# A nanobody against an Aquificaceae nucleotidyltransferase domain

The target is a polymerase beta nucleotidyltransferase domain-containing protein from Aquificaceae.

Target sequence: MDIPEHILKKILDVLKEEGNIEKVIVFGSRVKGTSKAGSDIDIALVGENINLRQILRIGSKIEDLDLPYKVDLISYKDIKDKNLKEEIDKFGVEIELKN

Starting nanobody, numbered sequentially along the chain: QVQLVESGGGPVEAGGSLRLSCAASGRIPSDILLAWFRQAPGKEREFLSVLFWSNGRTSIADSVKGRFTMSRDPAKITVYLQMNGLKPEDTAVYYCAAVLRKYDDGDHGKYRISDWGQGTQVTVSS

A model of the two together, with the target as the first chain:
């Protein structure tokens, strides 16, 4: 996965604060081996009752980290696009947040 | 880029009302979302509400539901936050934010906060 460890840790620390998010799936170019230095970080959230309000709250916290990366968020259960779902299922890197 | 300008903040007595405005300009996607956040001294920024520009649908945070409402003026690309029954704990800087829905080929939207306004101060006295 083409994300610096310290950057990923900062993002995961924000996500761990959300009690209803069980895991995340990193997807897109950074897990498919096609990323460039400016590529977005794509994250699918897995959990119960994830809604837009929560996604925007998380987005605000990630903005406060002032990262040199653009981070895109989507709720995995809300994905309707078959091709996106298959990409995430095939290439996605799952990270458990529960412990 | 979306430019956002908030206005309408100021001092208000507890129990009073204010209406905040956020005017959007620049390159504005038709499916943009516009959101209100606030940040009280020493606190993390708090989500308040979001409006889908395409159809005017809104979602309001539970903490202010029943007191705050969000609306729009389509002619001006302006959103409003009507704040009623204000309390001292509503004292904060209020921010407008632009939220992009990102589309890949064949994909449905990912969300990103892309732009922030400068903020407008609301101060509620007891």
């Amino acid at each position: 996965m083409d994300i610096p460890e310290h950057i990923l840790k900062k993002i995961l620390d924000v996500l761990k604060e959300e009690g209803n998010i069980e895991k995340v799936i990193v997807f897109g170019s950074r897990v498919k081996g096609t990323s460039k230095a400016g590529s977005d970080i794509d994250i699918a959230l897995v959990g119960e009752n994830i809604n837009l309000r929560q996604i925007l709250r998380i987005g605000s916290k990630i903005e406060d980290l002032d990262l040199p990366y653009k981070v895109d968020l989507i709720s995995y259960k809300d994905i309707k696009d078959k091709n996106l779902k298959e990409e995430i299922d095939k290439f996605g890197v799952e990270i458990e947040l529960k412990n | 880029q979306v430019q956002l300008v908030e206005s309408g903040g100021g001092p208000v007595e507890a129990g009073g009302s204010l209406r905040l405005s956020c005017a959007a300009s620049g390159r504005i996607p038709s499916d943009i979302l516009l959101a209100w956040f606030r940040q009280a001294p020493g606190k993390e920024r708090e989500f308040l509400s979001v409006l889908f520009w395409s159809n005017g649908r809104t979602s309001i945070a539970d903490s202010v539901k029943g007191r705050f409402t969000m609306s729009r003026d389509p002619a001006k690309i302006t959103v409003y936050l009507q704040m009623n029954g204000l309390k001292p704990e509503d004292t904060a800087v209020y921010y407008c934010a632009a939220v992009l829905r990102k589309y890949d080929d064949g994909d449905h939207g990912k969300y990103r906060i892309s732009d922030w306004g400068q903020g407008t101060q609301v101060t509620v006295s007891s």

Nothing here has been measured, and every structure and effect on binding is a computed prediction.

## CDR1 and the CDR3 loop

The first candidate is L33F, in the binder's CDR1, where the leucine only grazes L52 on a target helix. In the prediction, this replacement seems to hurt binding. The phenylalanine settles against target L52, but the binder's F52 loses its own contact there. The two rings may be competing for one small hydrophobic surface.

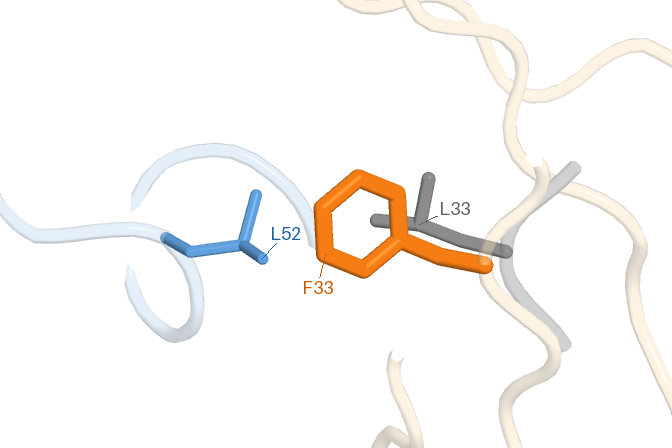
Binder replacement L33F beside target L52, with the old side chain gray, the new one orange and target residues blue. In every panel, a dashed line is a polar contact in that particular model; only those that persist from model to model count as bonds in the text.

Next is K110W in CDR3. The lysine lies against target F27, D72 and I74 and forms a salt bridge with target D42. With K110W, the model suggests, the binder may well hold the target less tightly. The tryptophan touches F27, D42 and D72, but the salt bridge and the I74 contact are gone. A broad, rigid ring is probably a poor substitute for a flexible chain here.

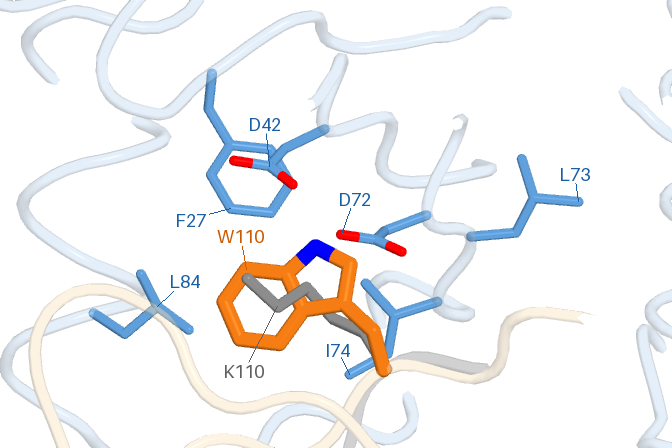
K110W among target F27, D42, D72, L73, I74 and L84.

R101N replaces a CDR3 arginine that has no lasting contact with the target. After this change, the binder is predicted to bind more tightly. The asparagine makes no lasting contact either, so the interface does not explain the gain, though loop shape or overall charge might. R101N enters the working design.

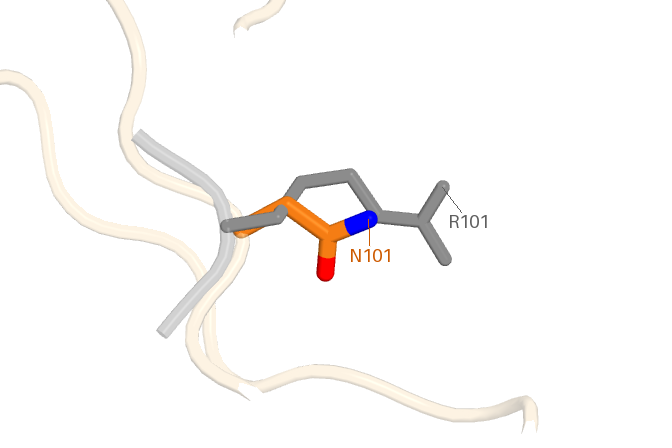
R101N, with no target residue near enough to be drawn.

G109I adds a branched side chain where the binder's glycine skims L73 and I74 on a target strand. The computed verdict is a greatly impaired binder. The isoleucine only brushes those residues and target D78, while binder L33 loses contact with target L52. Glycine allows backbone angles that other residues resist, and this stretch of CDR3 may need that freedom.

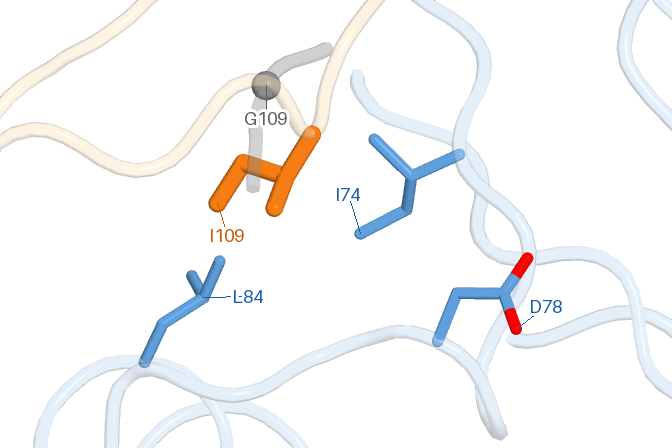
G109I near target I74, D78 and L84.

## CDR3 beside the target's L73 strand

Y111T alters a binder residue with two roles: its ring rests on target L52 and I55, and its backbone hydrogen-bonds to the backbone of target L73. The calculations indicate that the replacement is roughly neutral for complex formation. Threonine keeps the backbone bond and the I55 contact but gives up L52. Elsewhere, binder W116 gains a hydrogen bond to target E63, and binder K102 loses its salt bridges to target D40 and D72. The ring appears dispensable, but the working design stays as it is.

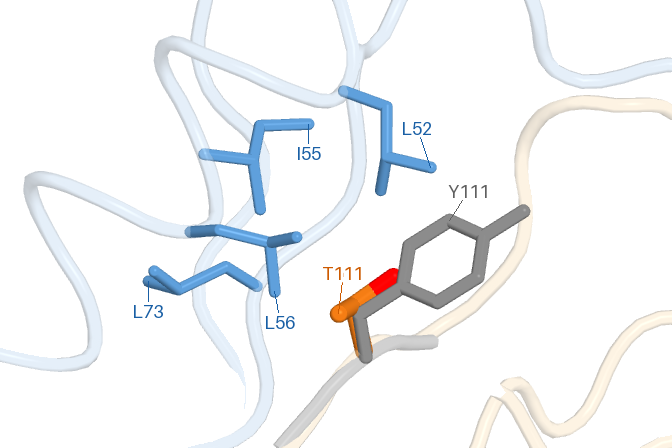
Y111T with target L52, I55, L56 and L73.

Y111V removes the same tyrosine from target L52 and I55. This replacement seems, in the model, to help binding. Valine retains only the backbone bond to L73, and binder K102 again loses its salt bridges, so added contacts cannot explain the result. Valine and threonine both favor an extended backbone, which could suit pairing with a strand, and the nonpolar valine may sit more comfortably in these hydrophobic surroundings. Y111V joins R101N in the working design.

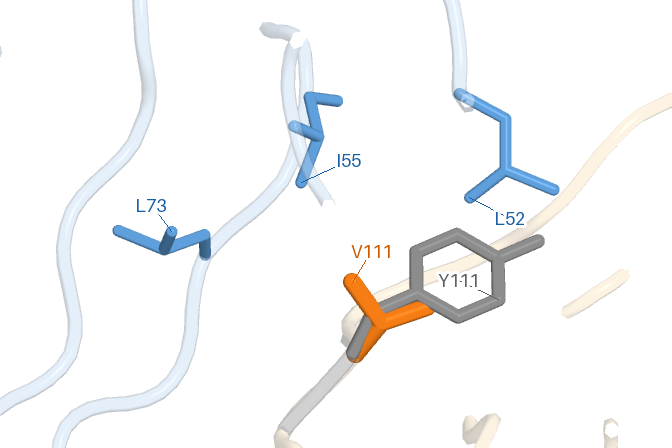
Y111V with target L52, I55 and L73.

## CDR2 and the middle of CDR3

One candidate combines S59W, V99I and D105S. The binder's S59, in CDR2, grazes target R53, while in CDR3 V99 rests on target L56 and D105 brushes target K80. With these replacements, the binder is expected to bind far less tightly. W59 lies against target L52 and R53, I99 stays on L56, and S105 has no steady partner. Binder Y103 also leaves target L84. The extra bulk against the helix may shift the binder, but no single replacement can be blamed.

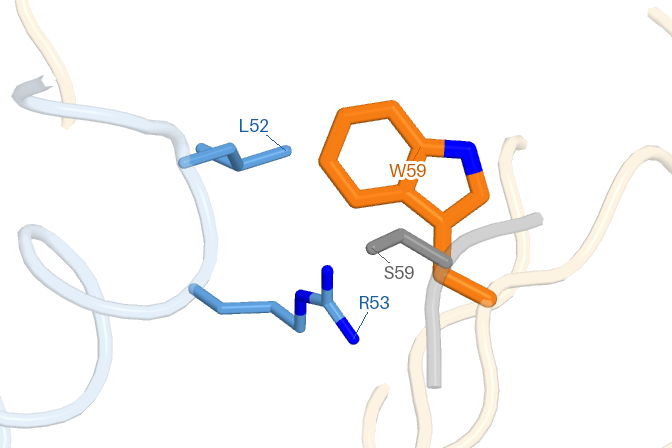
S59W beside target L52 and R53.

The next combines D105S, G109Y and V111F. Before the change, binder D105 and G109 only skim the target, at K80 and at L73 and I74 respectively, and V111 supplies the backbone bond to L73. Afterward, predicted binding is much looser. S105 hydrogen-bonds to target D81, F111 adds contacts with target L52 and I55 to the backbone bond, and Y109 still only skims the strand. Binder K102 regains target D40 and D72 and binder H108 reaches target L84, while Y103 loses L84 and R112 no longer lies against D72. Given G109I, losing the glycine is a plausible cause, though it is not isolated here.

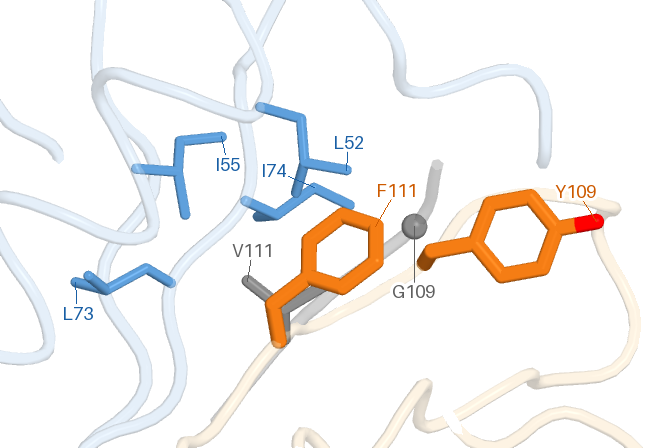
V111F and G109Y with target L52, I55, L73 and I74.

## Around target L52

L33F is now tried on a working design that carries N101 and V111, with binder L33 still just grazing target L52. The modelled verdict is an impaired binder. The ring again meets L52, and binder K102 recovers its salt bridges to target D40 and D72. This time binder F52 keeps its contact, so competition between the rings cannot be the whole explanation. The contacts leave the loss unexplained, but phenylalanine fares worse than leucine in both backgrounds.

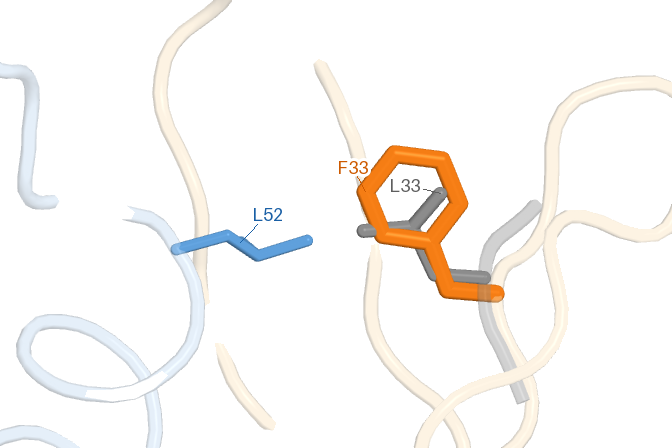
L33F beside target L52.

F52L changes the CDR2 phenylalanine that rests on target L52. The calculations indicate that it disfavors complex formation. The binder's new leucine makes no steady contact, and a close approach between like charges, binder E44 and target E17, also disappears. Any relief from that is evidently too small, and the position probably needs a side chain large enough to reach the helix.

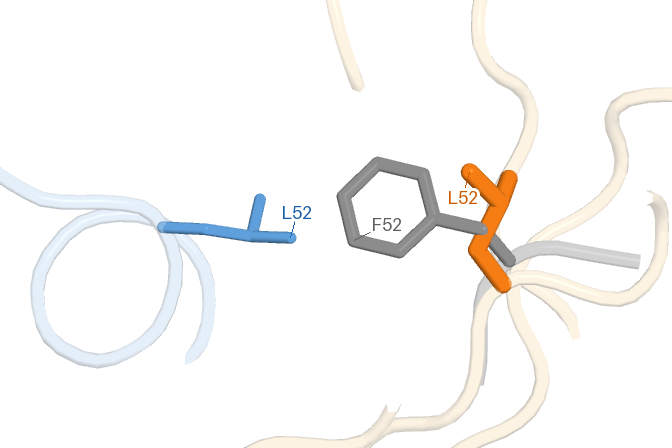
Binder replacement F52L opposite the target's own L52.

L33M, K110Y and V111L come together. Binder L33 grazes target L52, V111 pairs with the backbone of target L73, and K110 now forms salt bridges with target D42 and D72 while lying along D72 and I74. In the prediction, the combination seems to hurt binding badly. M33 has no steady contact, and L111 keeps the backbone bond while touching target I55. Y110 covers target F27, D72 and I74 without the salt bridges, and binder R112 no longer rests against D72. The result echoes K110W and may reflect a poor fit for rings at 110, although the other replacements could contribute.

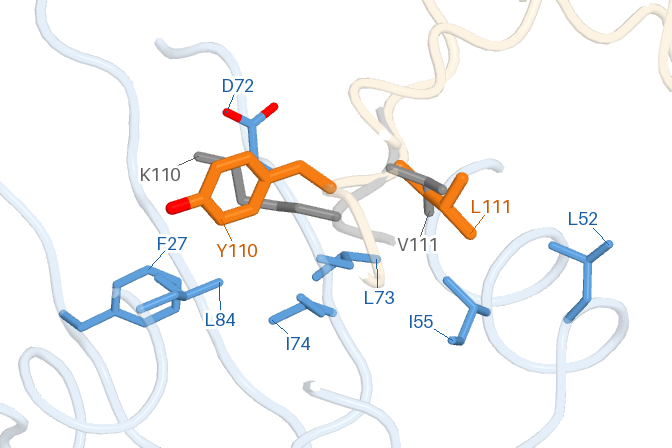
K110Y and V111L with target F27, L52, I55, D72, L73, I74 and L84.

## The later stretch of CDR3 and its surroundings

I113Y replaces a binder isoleucine that sits on G59 and S60 of the target helix. With it, the model suggests, the binder may well bind less tightly. The tyrosine spreads over target L56, G59, S60 and E63, hydrogen-bonds to the L56 backbone, and uses its own backbone to bond to target K70. However, the binder's framework residue F37 loses L56. The larger side chain may wedge the framework away from the helix, costing more than the new contacts return.

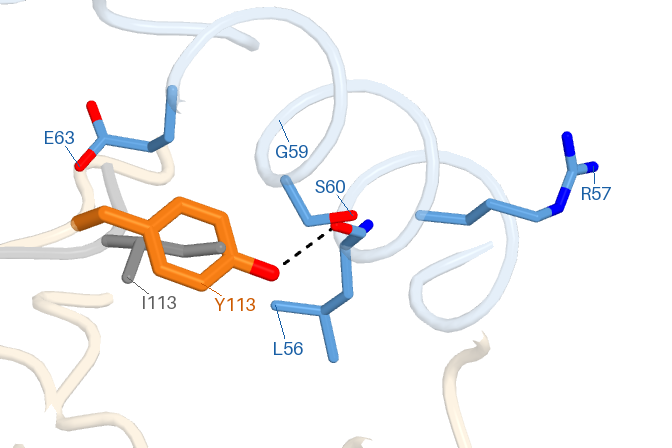
I113Y against target L56, R57, G59, S60 and E63.

Another candidate carries L33D, H108L and I113E. The binder's L33 and H108 lightly touch target L52 and D78 respectively, and I113 covers target G59 and S60. After these replacements, the binder is predicted to bind far more loosely. The model cannot place it reliably, so no new contacts can be read. Putting carboxylates at formerly hydrophobic positions, with 113 near acidic target E63, is a plausible problem, but the effects cannot be separated.

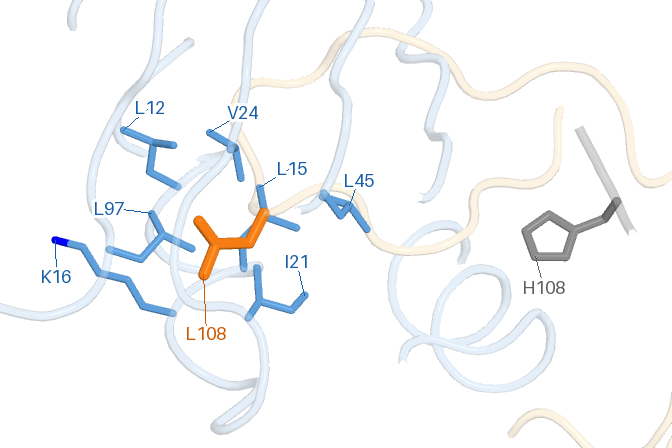
H108L, with the variant laid onto the earlier design's pose and target L12, L15, K16, I21, V24, L45 and L97 drawn.

G109W returns to the binder glycine that skims target L73 and I74. The predicted verdict is a severely impaired binder. Tryptophan makes real contact with target I74, D78 and I79, but binder Y103 loses target L84. Isoleucine and tryptophan each do badly on their own here, despite their different shapes, which supports the idea that the loop depends on glycine's small size or flexibility.

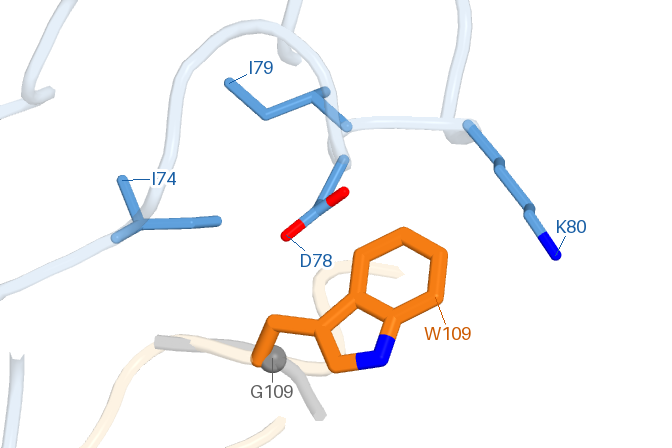
G109W with target I74, D78, I79 and K80.

## The target's helix, strands and adjoining loops

F52W, S59Q and K110L are made together. In CDR2, F52 rests on target L52 and S59 grazes target R53. In CDR3, K110 bridges to target D42 and D72 and lies along D72 and I74. The calculations indicate that this set favors complex formation. W52 keeps the L52 contact, Q59 lightly touches L52 and R53, and L110 trades the salt bridges for a seat on target D72, L73 and I74. Leucine may fit the strand better than the rings did, and tryptophan preserves aromatic reach at 52, but the credit belongs to the set. All three enter the working design.

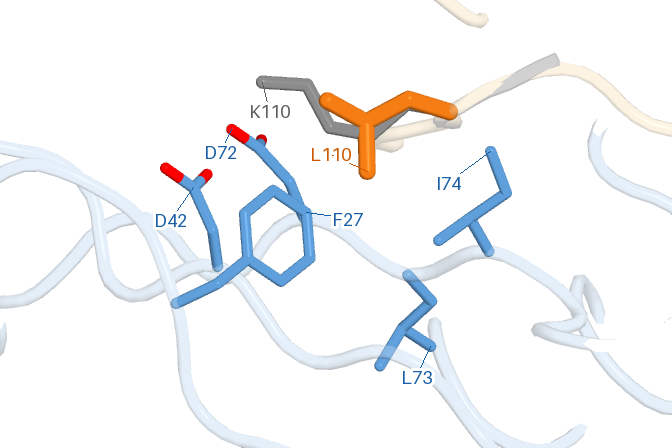
K110L among target F27, D42, D72, L73 and I74.

The next candidate has D104S, D107W and L110A. The binder's D104 brushes target K80, D107 brushes target L52, and L110 lies across target D72, L73 and I74. As modelled, these replacements seem to hurt binding greatly. Neither S104 nor W107 finds a steady partner, and A110 reaches only I74. Binder Y103 loses target D81, although binder K102 regains its salt bridges to target D40 and D72. Reduced coverage of the strand is one likely cost, and the aspartates may also have helped shape the loop.

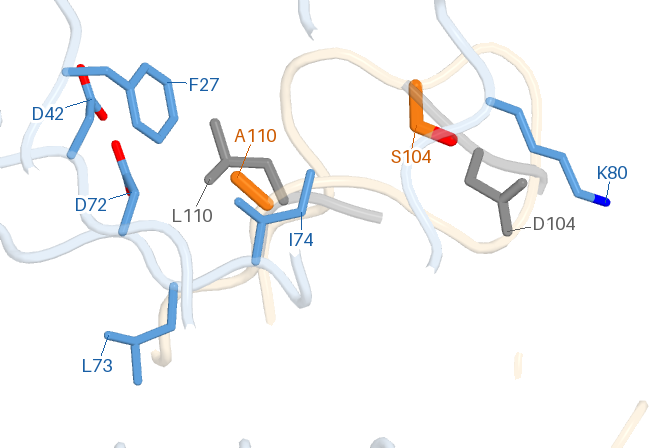
L110A and D104S with target F27, D42, D72, L73, I74 and K80.

Y103R changes a CDR3 tyrosine that lies against target D81 and L84. With it, the binder is expected to hold the target less firmly. Arginine keeps L84 but loses D81, despite their opposite charges. The binder's R45, V50 and K102 gain contacts with target S60, L52 and D40 respectively, while its H108 loses target D78 and its W116 no longer rests on target E63. The tyrosine ring probably steadies this edge of the interface better than a flexible, charged chain.

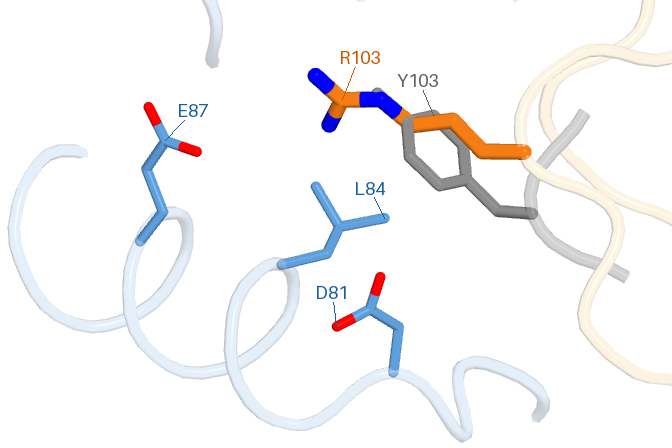
Y103R near target D81, L84 and E87.

L33F, V111G and I113V make up another candidate. Binder L33 grazes target L52, V111 now touches L52 as well as bonding to the L73 backbone, and I113 sits on target G59 and S60. After these replacements, predicted binding is far looser. No dependable arrangement of the complex emerges. Glycine at 111 could loosen the strand pairing and valine at 113 offers less surface, but L33F is already unfavorable alone, so the cause remains uncertain.

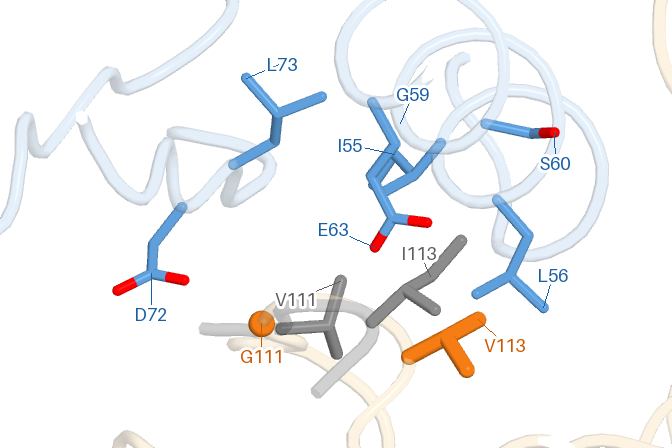
V111G and I113V with target I55, L56, G59, S60, E63, D72 and L73.

## The interface as a whole

The best design carries F52W, S59Q, R101N, K110L and Y111V. It is predicted to bind far better than the starting nanobody, and its interface is modelled with confidence.

Final sequence: QVQLVESGGGPVEAGGSLRLSCAASGRIPSDILLAWFRQAPGKEREFLSVLWWSNGRTQIADSVKGRFTMSRDPAKITVYLQMNGLKPEDTAVYYCAAVLNKYDDGDHGLVRISDWGQGTQVTVSS

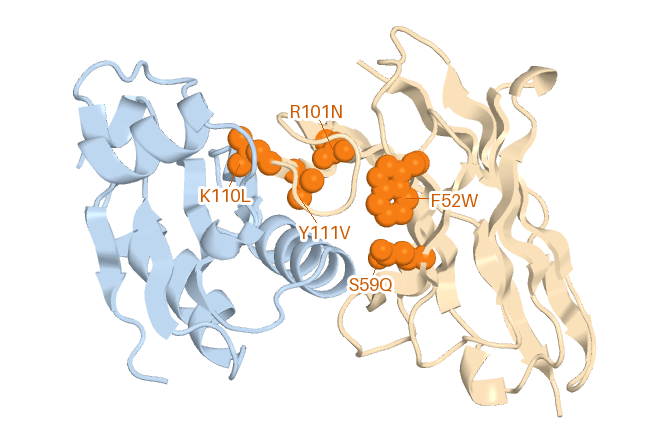
The final complex, with the target pale blue, the binder pale orange and the side chains that differ from the start shown as orange spheres.

The predictions favor a binder that covers the target helix from L52 to E63 with hydrophobic side chains. Binder F37, F47, V50 and V99 gather around target L56, I113 sits on G59 and S60, and W116 meets S60 and E63. Binder position 52 does best with an aromatic ring that reaches target L52. At the edge of this patch, binder D62 and the I60 backbone engage target R53. The framework positions were not varied, so their roles are inferred from the structure alone.

Along the target strand, the models favor glycine at binder position 109 and a compact, nonpolar valine at 111, whose backbone pairs with target L73. Leucine suits 110, at least alongside W52 and Q59. Binder R112 supplies salt bridges to target D40 and D72, Y103 rests on target D81 and L84, and H108 meets target D78. Asparagine is preferred to arginine at 101, for reasons the contacts do not reveal.

The predictions argue against bulky side chains at binder position 109, aromatic rings at 33, 110 and 113, leucine at 52 and arginine at 103. Extra contacts, including salt bridges from K102, are a poor guide on their own. What this target appears to reward is side chains sized to let the binder sit on the helix and pair with the strand at the same time.